# Nanobody swaps against the DnaA C-terminal domain

The target is the chromosomal replication initiator DnaA C-terminal domain-containing protein.

Target sequence: MKIEHIKDLIEEKTKLKLQTDSRLQHLVYTRAVLFTLCKKYTTSTLYEIGKLVGRDHASVLHGIKLYNQVIQRYDDRYKDLYNEIEFKIRVHLKLSLKHKDIKYYKHKYGKILVEHRQLLRKYRNLQKKTND

Starting nanobody, numbered straight through from its first residue: QVKLEESGGGLVQAGGSLRLSCAASERISSGSAMAWFRQAPGAEREFVAVIFRRSGFTYYADSVKGRFTISRDNAKVTVYLQMNNLKREDTAVYFCAVDEKAYGAPDEDEYDYWGQGTQVTVSS

Co-folded model of the target and the binder:
């Protein structure tokens, strides 16, 4: 899932424009939710996440700390926003896996387990020869 | 410790309606989510609908969207599933579940407490 999609989900829910110079608390807190979800569910850097809303990576790091240390603990409104958007993200990720061939991945995982067991048997047999 | 009791299942003709109820035996967190799952014979358990207790956010599986409505009564710690325009493919055991932390609610592995289920059978 791309960071732009997470931003779109939050802006749709809140009716806010997050790319703004405003430092009003509701915007700071909503951006903190955005940054924290982007960090958790994407591989994007803090720099890339900050560019979504015209902020530097230090501001993103501050927002993530603010969410985890303050907002999540003391403000149910933004905890509920976070949880709703997180649910939507997880539904999207589950649907993306459904469109991929889950049968293929289950087979590949099973093959890896068989190969791992075979390597362990070879290792044990080598140990017996060395000790003999 | 928390027990969930489903009720309202039964036999219904296709196109009919049923209303399922799920009551918790004791208070659960307002930050929790309550959900319905179902399992048809020979199938994996699948997500049906969720409601977040505090915010009222709901989400529905595509197969039931527009036909099923989840609602809650937070004072009674009860969730309801109104099922309209029932089809044969809706035949299943319906399970109520609670996710106290409201993480990943579409995944059954995220739910802490489960009811025993109530049978819904849709006939022609």
């Amino acid at each position: 899932m791309k960071i732009e999609h997470i931003k779109d989900l939050i802006e749709e829910k809140t009716k806010l424009k997050l790319q703004t110079d405003s430092r009003l608390q509701h915007l700071v807190y909503t951006r903190a939710v955005l940054f924290t979800l982007c960090k958790k569910y994407t591989t994007s850097t803090l720099y890339e996440i900050g560019k979504l809303v015209g902020r530097d990576h230090a501001s993103v790091l501050h927002g993530i700390k603010l969410y985890n240390q303050v907002i999540q603990r003391y403000d149910d409104r933004y905890k509920d926003l976070y949880n709703e958007i997180e649910f939507k993200i997880r539904v999207h990720l589950k649907l993306s896996l459904k469109h991929k061939d889950i049968k293929y991945y289950k087979h590949k995982y099973g093959k890896i387990l068989v190969e791992h067991r075979q390597l362990l048997r070879k290792y044990r047999n080598l140990q017996k020869k060395t000790n003999d | 410790q928390v027990k969930l009791e489903e009720s309202g299942g039964g036999l219904v003709q296709a196109g009919g309606s049923l209303r399922l109820s799920c009551a918790a035996s004791e208070r659960i967190s307002s930050g929790s989510a309550m959900a319905w799952f179902r399992q048809a014979p020979g199938a994996e358990r699948e997500f049906v609908a969720v409601i977040f207790r505090r915010s009222g956010f709901t989400y529905y599986a595509d197969s039931v969207k527009g036909r099923f409505t989840i609602s809650r009564d937070n004072a009674k710690v009860t969730v309801y599933l109104q099922m309209n325009n029932l089809k044969r493919e809706d035949t299943a055991v319906y399970f109520c579940a609670v996710d106290e932390k409201a993480y990943g609610a579409p995944d059954e592995d995220e739910y802490d407490y489960w009811g025993q289920g109530t049978q819904v059978t849709v006939s022609s």

Every pose and every verdict on binding here was computed by structure prediction; none was measured at the bench.

## The CDR3 tip: Lys101 and Pro106

The first variant carried two CDR3 swaps, K101Y and P106K. Together they were expected to hurt binding. In the template, the binder's Pro106 rested on the target's Phe87 and Val91, and its backbone hydrogen-bonded to the target's Lys94. Lys106 only grazed Phe87 and Val91, and the pose shifted. Tyr101 found new neighbours in the target's Lys103 and His107, but the binder's Asp107 and Glu110 lost their salt bridges to the target's Lys94 and Arg90. A positive charge at 106, close to Lys94, is a likely part of the problem. The template stayed as it was.

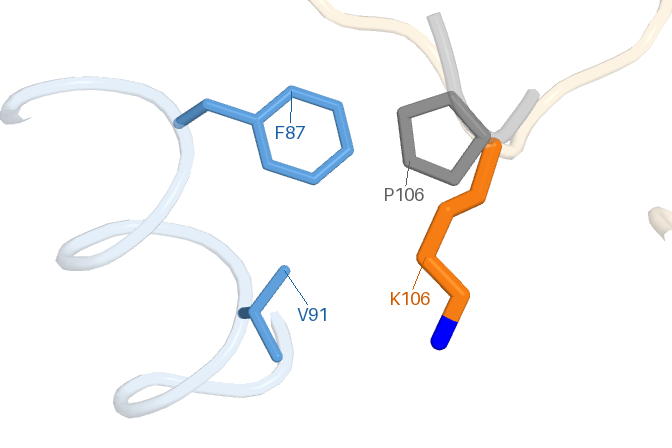
P106K beside the target's Phe87 and Val91, with the old side chain in gray, the new one in orange and target residues in blue; the old binder is laid onto the new pose. Here and below, any dashes link polar atoms that lie close in one sampled model; some don't hold up in repeat predictions, and the text doesn't count them.

## CDR2 against Phe87

The next variant paired F52V in CDR2 with G104A in CDR3, and predicted affinity was much lower. Phe52 had covered the target's Asn83 and Phe87; Val52 made no lasting contact with the target. Ala104 did gain a contact with Phe87, while the framework residue Phe47 lost its own. Valine is smaller than phenylalanine and has no ring, which probably left Phe87 less well covered. The template was unchanged.

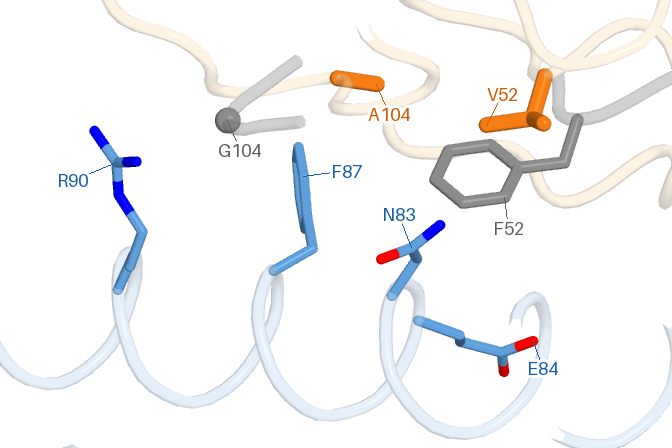
F52V and G104A near the target's Asn83, Glu84, Phe87 and Arg90.

Three CDR2 swaps came next: F52E, S55L and Y59A. The modelled interface deteriorated badly, to the point that no docking could be trusted. In the template, Phe52 and Tyr59 both lay against Phe87, with Tyr59 also reaching the target's Val91, and Ser55 sat against the target's Asp80. The variant put a charge at 52 and a tiny side chain at 59, so a loss of greasy, aromatic cover is the likeliest reason, though the three swaps can't be separated. None was kept.

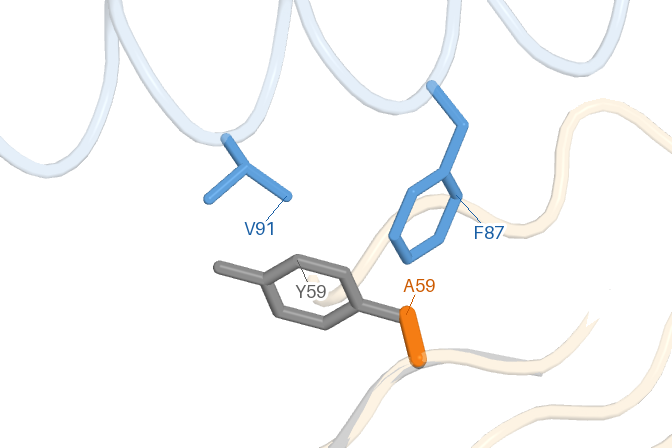
Y59A near the target's Phe87 and Val91, with the variant laid onto the earlier design's pose.

V50I, F52L and Y59E, again all in CDR2, were then tried on the same template. This set was also expected to hurt badly, and again the model gave no dependable pose. Val50, Phe52 and Tyr59 had all touched Phe87. Two of the replacements were still greasy, but Glu59 put a charge where an aromatic ring had met Phe87 and Val91, which may have weighed heavily. The template stood.

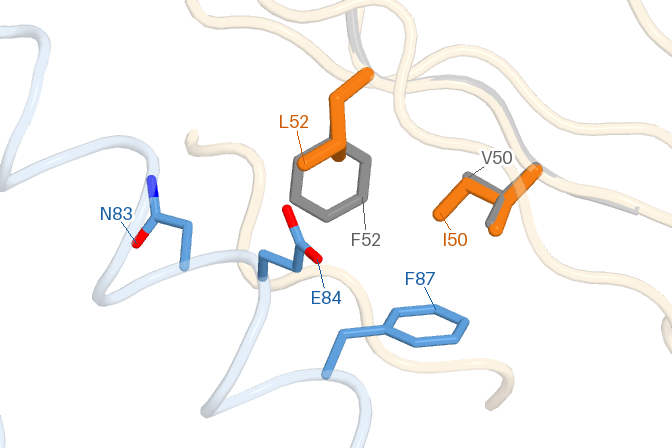
V50I and F52L near the target's Asn83, Glu84 and Phe87, with the variant laid onto the earlier design's pose.

## Phe57, Ser55 and Pro106

F57Y in CDR2 was combined with P106R in CDR3. Predicted affinity fell sharply, with no reliable placement on the target. Phe57 had contacted the target's Glu84, Phe87 and Lys88, while Pro106 had its place by Phe87, Val91 and Lys94. F57Y is a mild change, adding only a hydroxyl. Arg106, like the lysine tried there earlier, brought positive charge towards Lys94, so it is the easier one to suspect, but the pair was never split. Neither swap was carried forward.

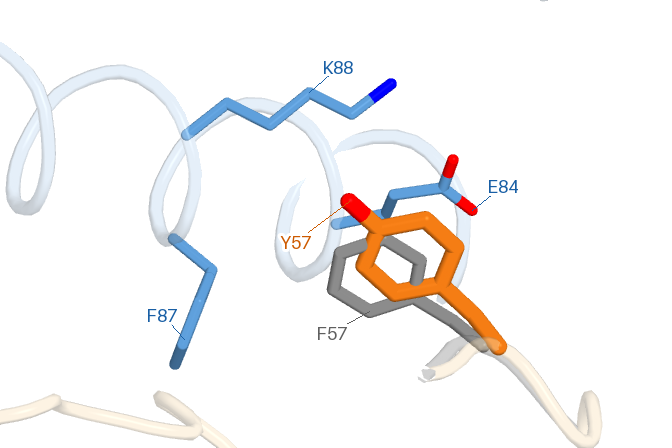
F57Y near the target's Glu84, Phe87 and Lys88, with the variant laid onto the earlier design's pose.

The next variant held F52S, S55K and P106A. It was expected to hurt severely, and the nanobody docked in a different pose. Lys55 formed a salt bridge with the target's Asp80, where Ser55 had only rested against it. Ser52 kept Phe87 but lost Asn83, and Ala106 left Phe87 and Val91 for the target's Leu95. One new salt bridge evidently did not make up for the rest, perhaps because serine and alanine offer so little surface. The template remained the same.

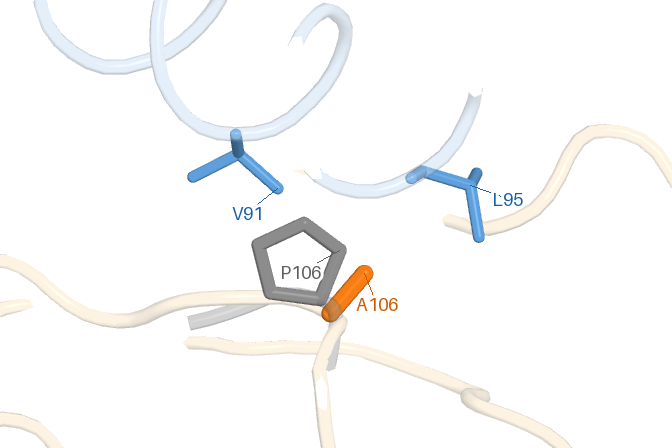
P106A near the target's Val91 and Leu95, with the old binder laid onto the new pose.

A102S and P106L, both in CDR3, followed. The modelled interface improved, and both swaps entered the template. Leu106 stayed against Phe87 and Val91 and added contact with the side of Lys94, though the backbone hydrogen bond to Lys94 was gone, as was Phe47's contact with Phe87. Residue 102 grazed Asn83 both before and after. Leucine's flexible, greasy side chain seems to suit this spot, but A102S came with it and may have contributed.

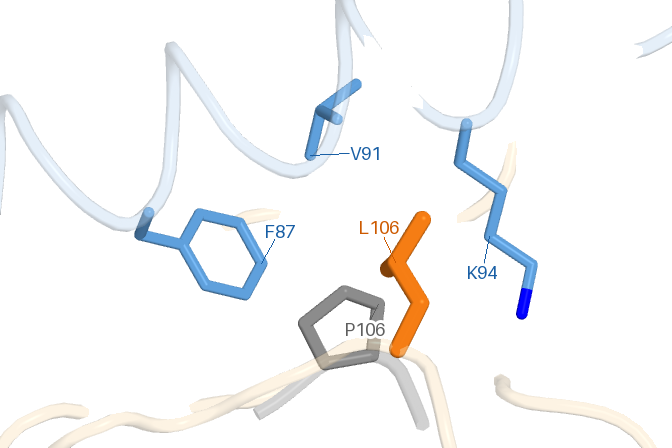
P106L near the target's Phe87, Val91 and Lys94, with the old binder laid onto the new pose.

## Tyr59, Ser55 and Asp112

On the new template, Y59I was joined by D112Y in CDR3. Predicted affinity was far lower, and no convincing pose emerged. Tyr59 had covered Phe87 and Val91; Asp112 had no steady contact to lose. Isoleucine is greasy but lacks an aromatic ring, which may matter opposite Phe87. The part played by Tyr112 is unknown. Both swaps were dropped.

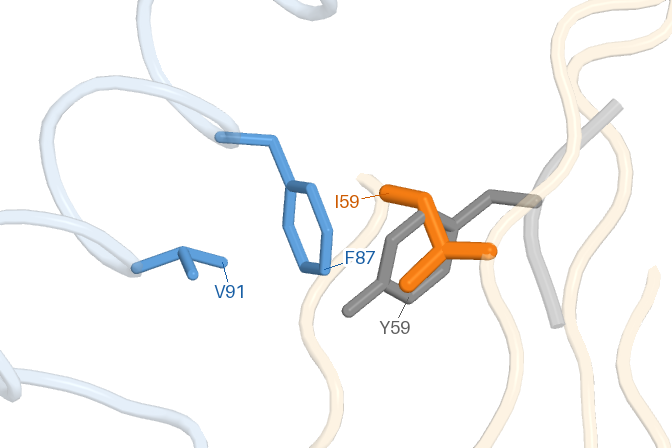
Y59I near the target's Phe87 and Val91.

S55K returned, this time with D112N. The pair was expected to hurt badly, and the model could not place the binder with any confidence. Ser55 had sat against Asp80, so a lysine there looks reasonable on charge alone. The contacts don't explain why it failed, nor whether Asn112 was to blame. The template was kept.

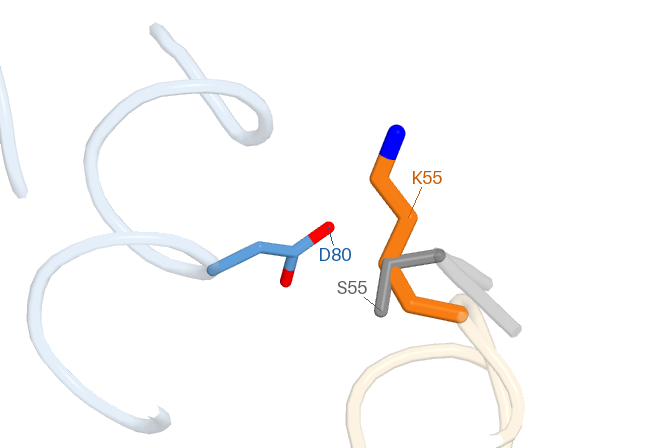
S55K near the target's Asp80.

F52T, Y59F and G104P made up the next variant. The modelled interface deteriorated strongly, and the pose shifted. Phe59 held the same two neighbours as Tyr59, Phe87 and Val91, and Pro104 gained contact with Phe87. Thr52, however, lost all steady contact, and Val50 came away from Phe87. The small, polar threonine is the likeliest weak point. The template did not change.

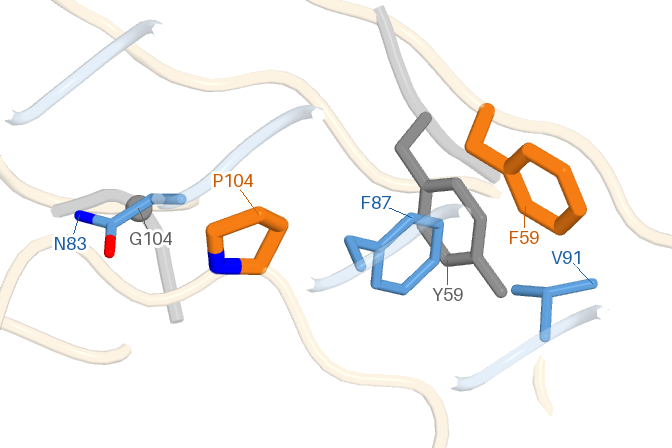
Y59F and G104P near the target's Asn83, Phe87 and Val91.

## CDR1 and the rest of CDR3

S29N in CDR1 was tested with E100W and S102L in CDR3. Predicted affinity was lower. Residues 29 and 100 made no steady target contact before or after, and Leu102 merely grazed Asn83, as Ser102 had. The pose shifted and Leu106 lost its contact with Lys94. Bulky, greasy side chains that find no partner may have cost more than they gave. The swaps were set aside.

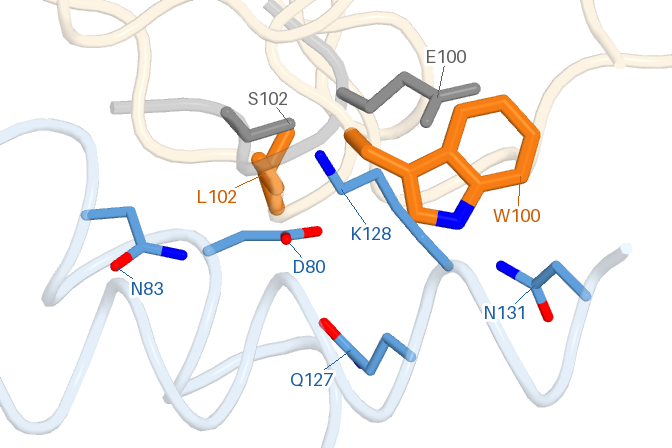
E100W and S102L near the target's Asp80, Asn83, Gln127, Lys128 and Asn131.

S32A in CDR1 and Y111V in CDR3 were then combined. This variant was expected to help, and both swaps joined the template. Neither residue touched the target before or after, so any benefit must be indirect. The pose shifted: Tyr103's backbone hydrogen-bonded to Arg90, and Leu106 reached Arg90 and regained the backbone hydrogen bond to Lys94. Phe52 lost Asn83 in exchange. The contacts don't show which swap caused this.

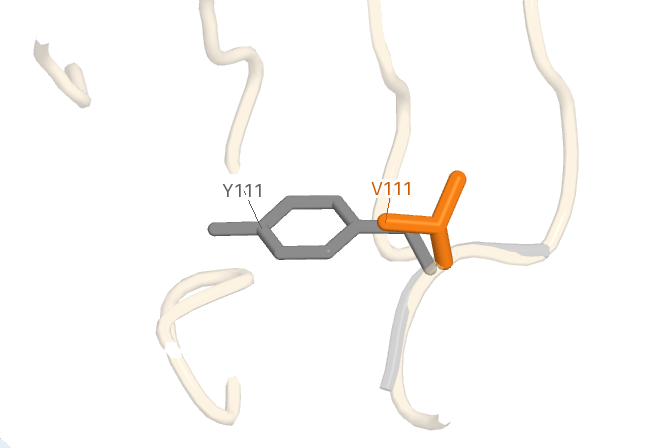
Y111V, with the old binder laid onto the new pose; no target residue is close enough to be drawn.

## Arg54, Phe57 and Leu106

R54K and Y59A, both in CDR2, were expected to hurt badly, and the model lost any trustworthy pose. Arg54 had formed salt bridges with the target's Asp76 and Asp80, and Tyr59 had covered Phe87 and Val91. Lysine keeps the positive charge, so the loss of Tyr59's bulk is the simpler explanation, though not a proven one. The template stayed put.

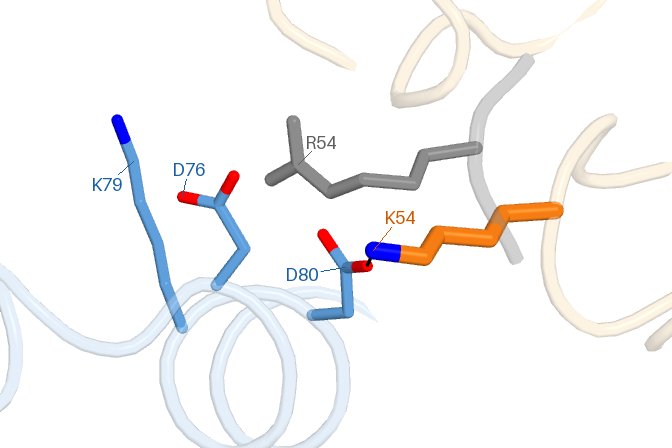
R54K near the target's Asp76, Lys79 and Asp80.

F57I was next, along with L106F. Predicted affinity dropped steeply, again without a credible pose. Phe57 had spanned Glu84, Phe87 and Lys88; Leu106 had touched Phe87, Arg90, Val91 and Lys94. One swap removed a ring and the other added one, and phenylalanine may be too bulky for the place leucine filled. Which mattered more is unclear. Neither was kept.

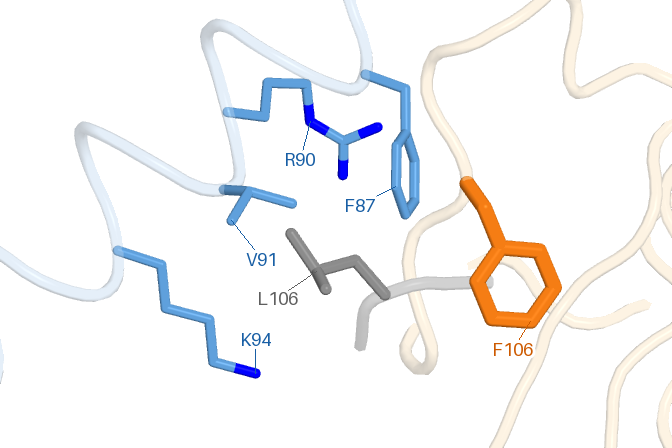
L106F near the target's Phe87, Arg90, Val91 and Lys94, with the variant laid onto the earlier design's pose.

## Pro102, Tyr103 and Asp107

Three CDR3 swaps, D99A, S102P and D107S, arrived together. The modelled interface improved, and all three became part of the template. Pro102 now sat firmly against Asn83, Phe52 regained Asn83, and Tyr103 settled its side chain against the target's Glu86 and Arg90. The price was Asp107's salt bridge with Lys94, since Ser107 only grazed that residue. The added contacts around Asn83 and Glu86 probably outweighed the lost charge pair.

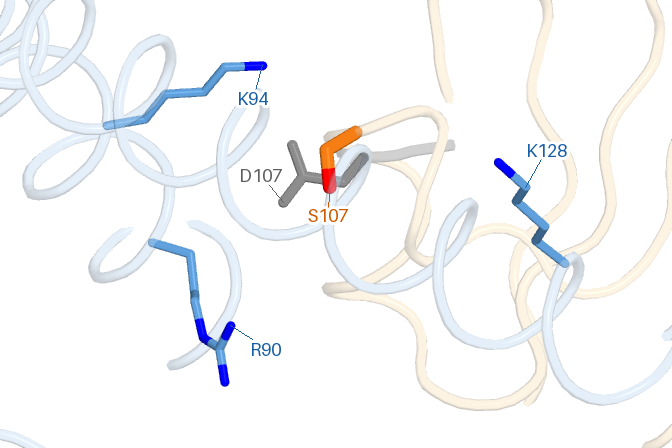
D107S near the target's Arg90, Lys94 and Lys128.

P102G and Y103Q followed on that template, and were expected to hurt. Gly102 only skimmed Asn83, and Phe52 lost Asn83 too. Gln103 kept Arg90, adding a backbone hydrogen bond to it, but gave up Glu86. Phe47 regained Phe87, yet Leu106 lost its backbone bond to Lys94. Glycine has no side chain to fill the space and glutamine has no ring, which fits the weaker result. The template held.

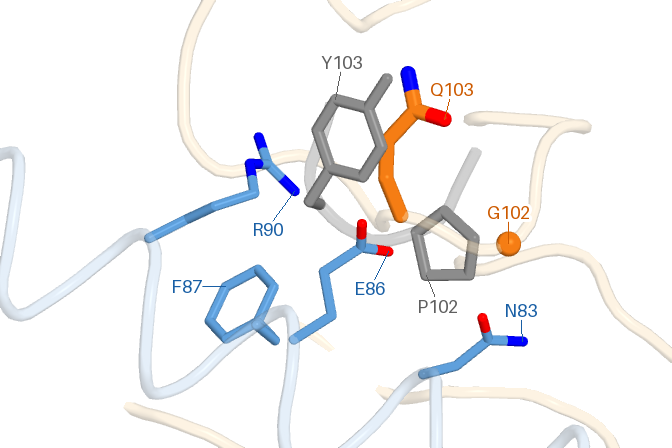
P102G and Y103Q near the target's Asn83, Glu86, Phe87 and Arg90.

## The acidic patch: Asp76 and Asp80

R54D was paired with S55A in CDR2, and predicted affinity was lower. Arg54 had bridged Asp76 and Asp80; Asp54 made no steady contact, and the pose shifted. Ala55 still rested against Asp80, as Ser55 had. Like charges repel, so an aspartate facing two target aspartates is the probable culprit. Neither swap was adopted.

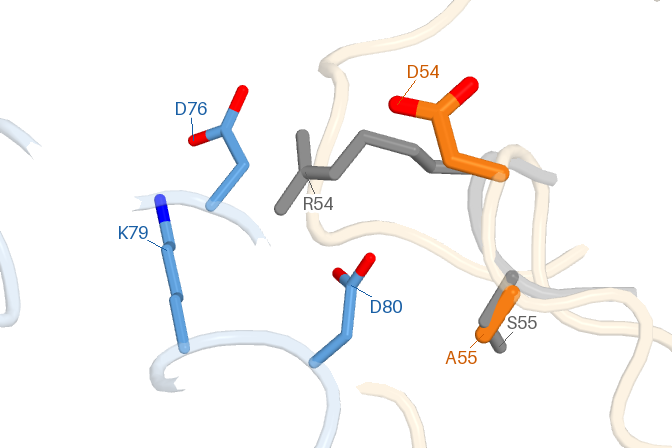
R54D and S55A near the target's Asp76, Lys79 and Asp80.

The best design overall was therefore the template formed by D99A, S102P and D107S on top of P106L, S32A and Y111V. Its predicted affinity was far higher than the starting nanobody's, with a confident modelled interface.

Final design: QVKLEESGGGLVQAGGSLRLSCAASERISSGAAMAWFRQAPGAEREFVAVIFRRSGFTYYADSVKGRFTISRDNAKVTVYLQMNNLKREDTAVYFCAVAEKPYGALSEDEVDYWGQGTQVTVSS

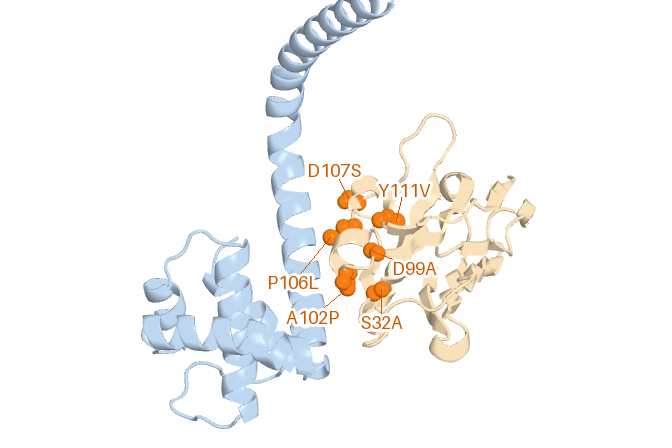
The whole final complex, with the target in pale blue, the binder in pale orange and the side chains that differ from the start as orange spheres.

## What this target wants from a binder

The predictions favor a greasy, largely aromatic CDR2 surface over the target's Phe87. Phe52, Phe57 and Tyr59 carried it, helped by Val50. Every replacement tried at these positions sat in a losing variant, but always beside other swaps, so the cost of each is uncertain. Phe59 even kept tyrosine's contacts. Small, polar or charged side chains at 52 look the least promising.

At 106, the predictions favor leucine, near Phe87, Val91 and Lys94. Lysine, arginine, alanine and phenylalanine there all came in losing sets, which suggests a greasy side chain of middling size and no positive charge.

At 54, arginine suits the target's Asp76 and Asp80, and a negative charge is best avoided. Lysine remains unresolved. Ser55 is best left alone: leucine, lysine and alanine all appeared in losing variants, though never alone.

In CDR3, proline at 102 beside Asn83 and tyrosine at 103 beside Glu86 and Arg90 look worth keeping. Glu110, which ended in a salt bridge with Arg90, was never swapped. Asp107's salt bridge with Lys94 proved dispensable in the company of other changes, a reminder to judge the modelled interface as a whole rather than by any single contact.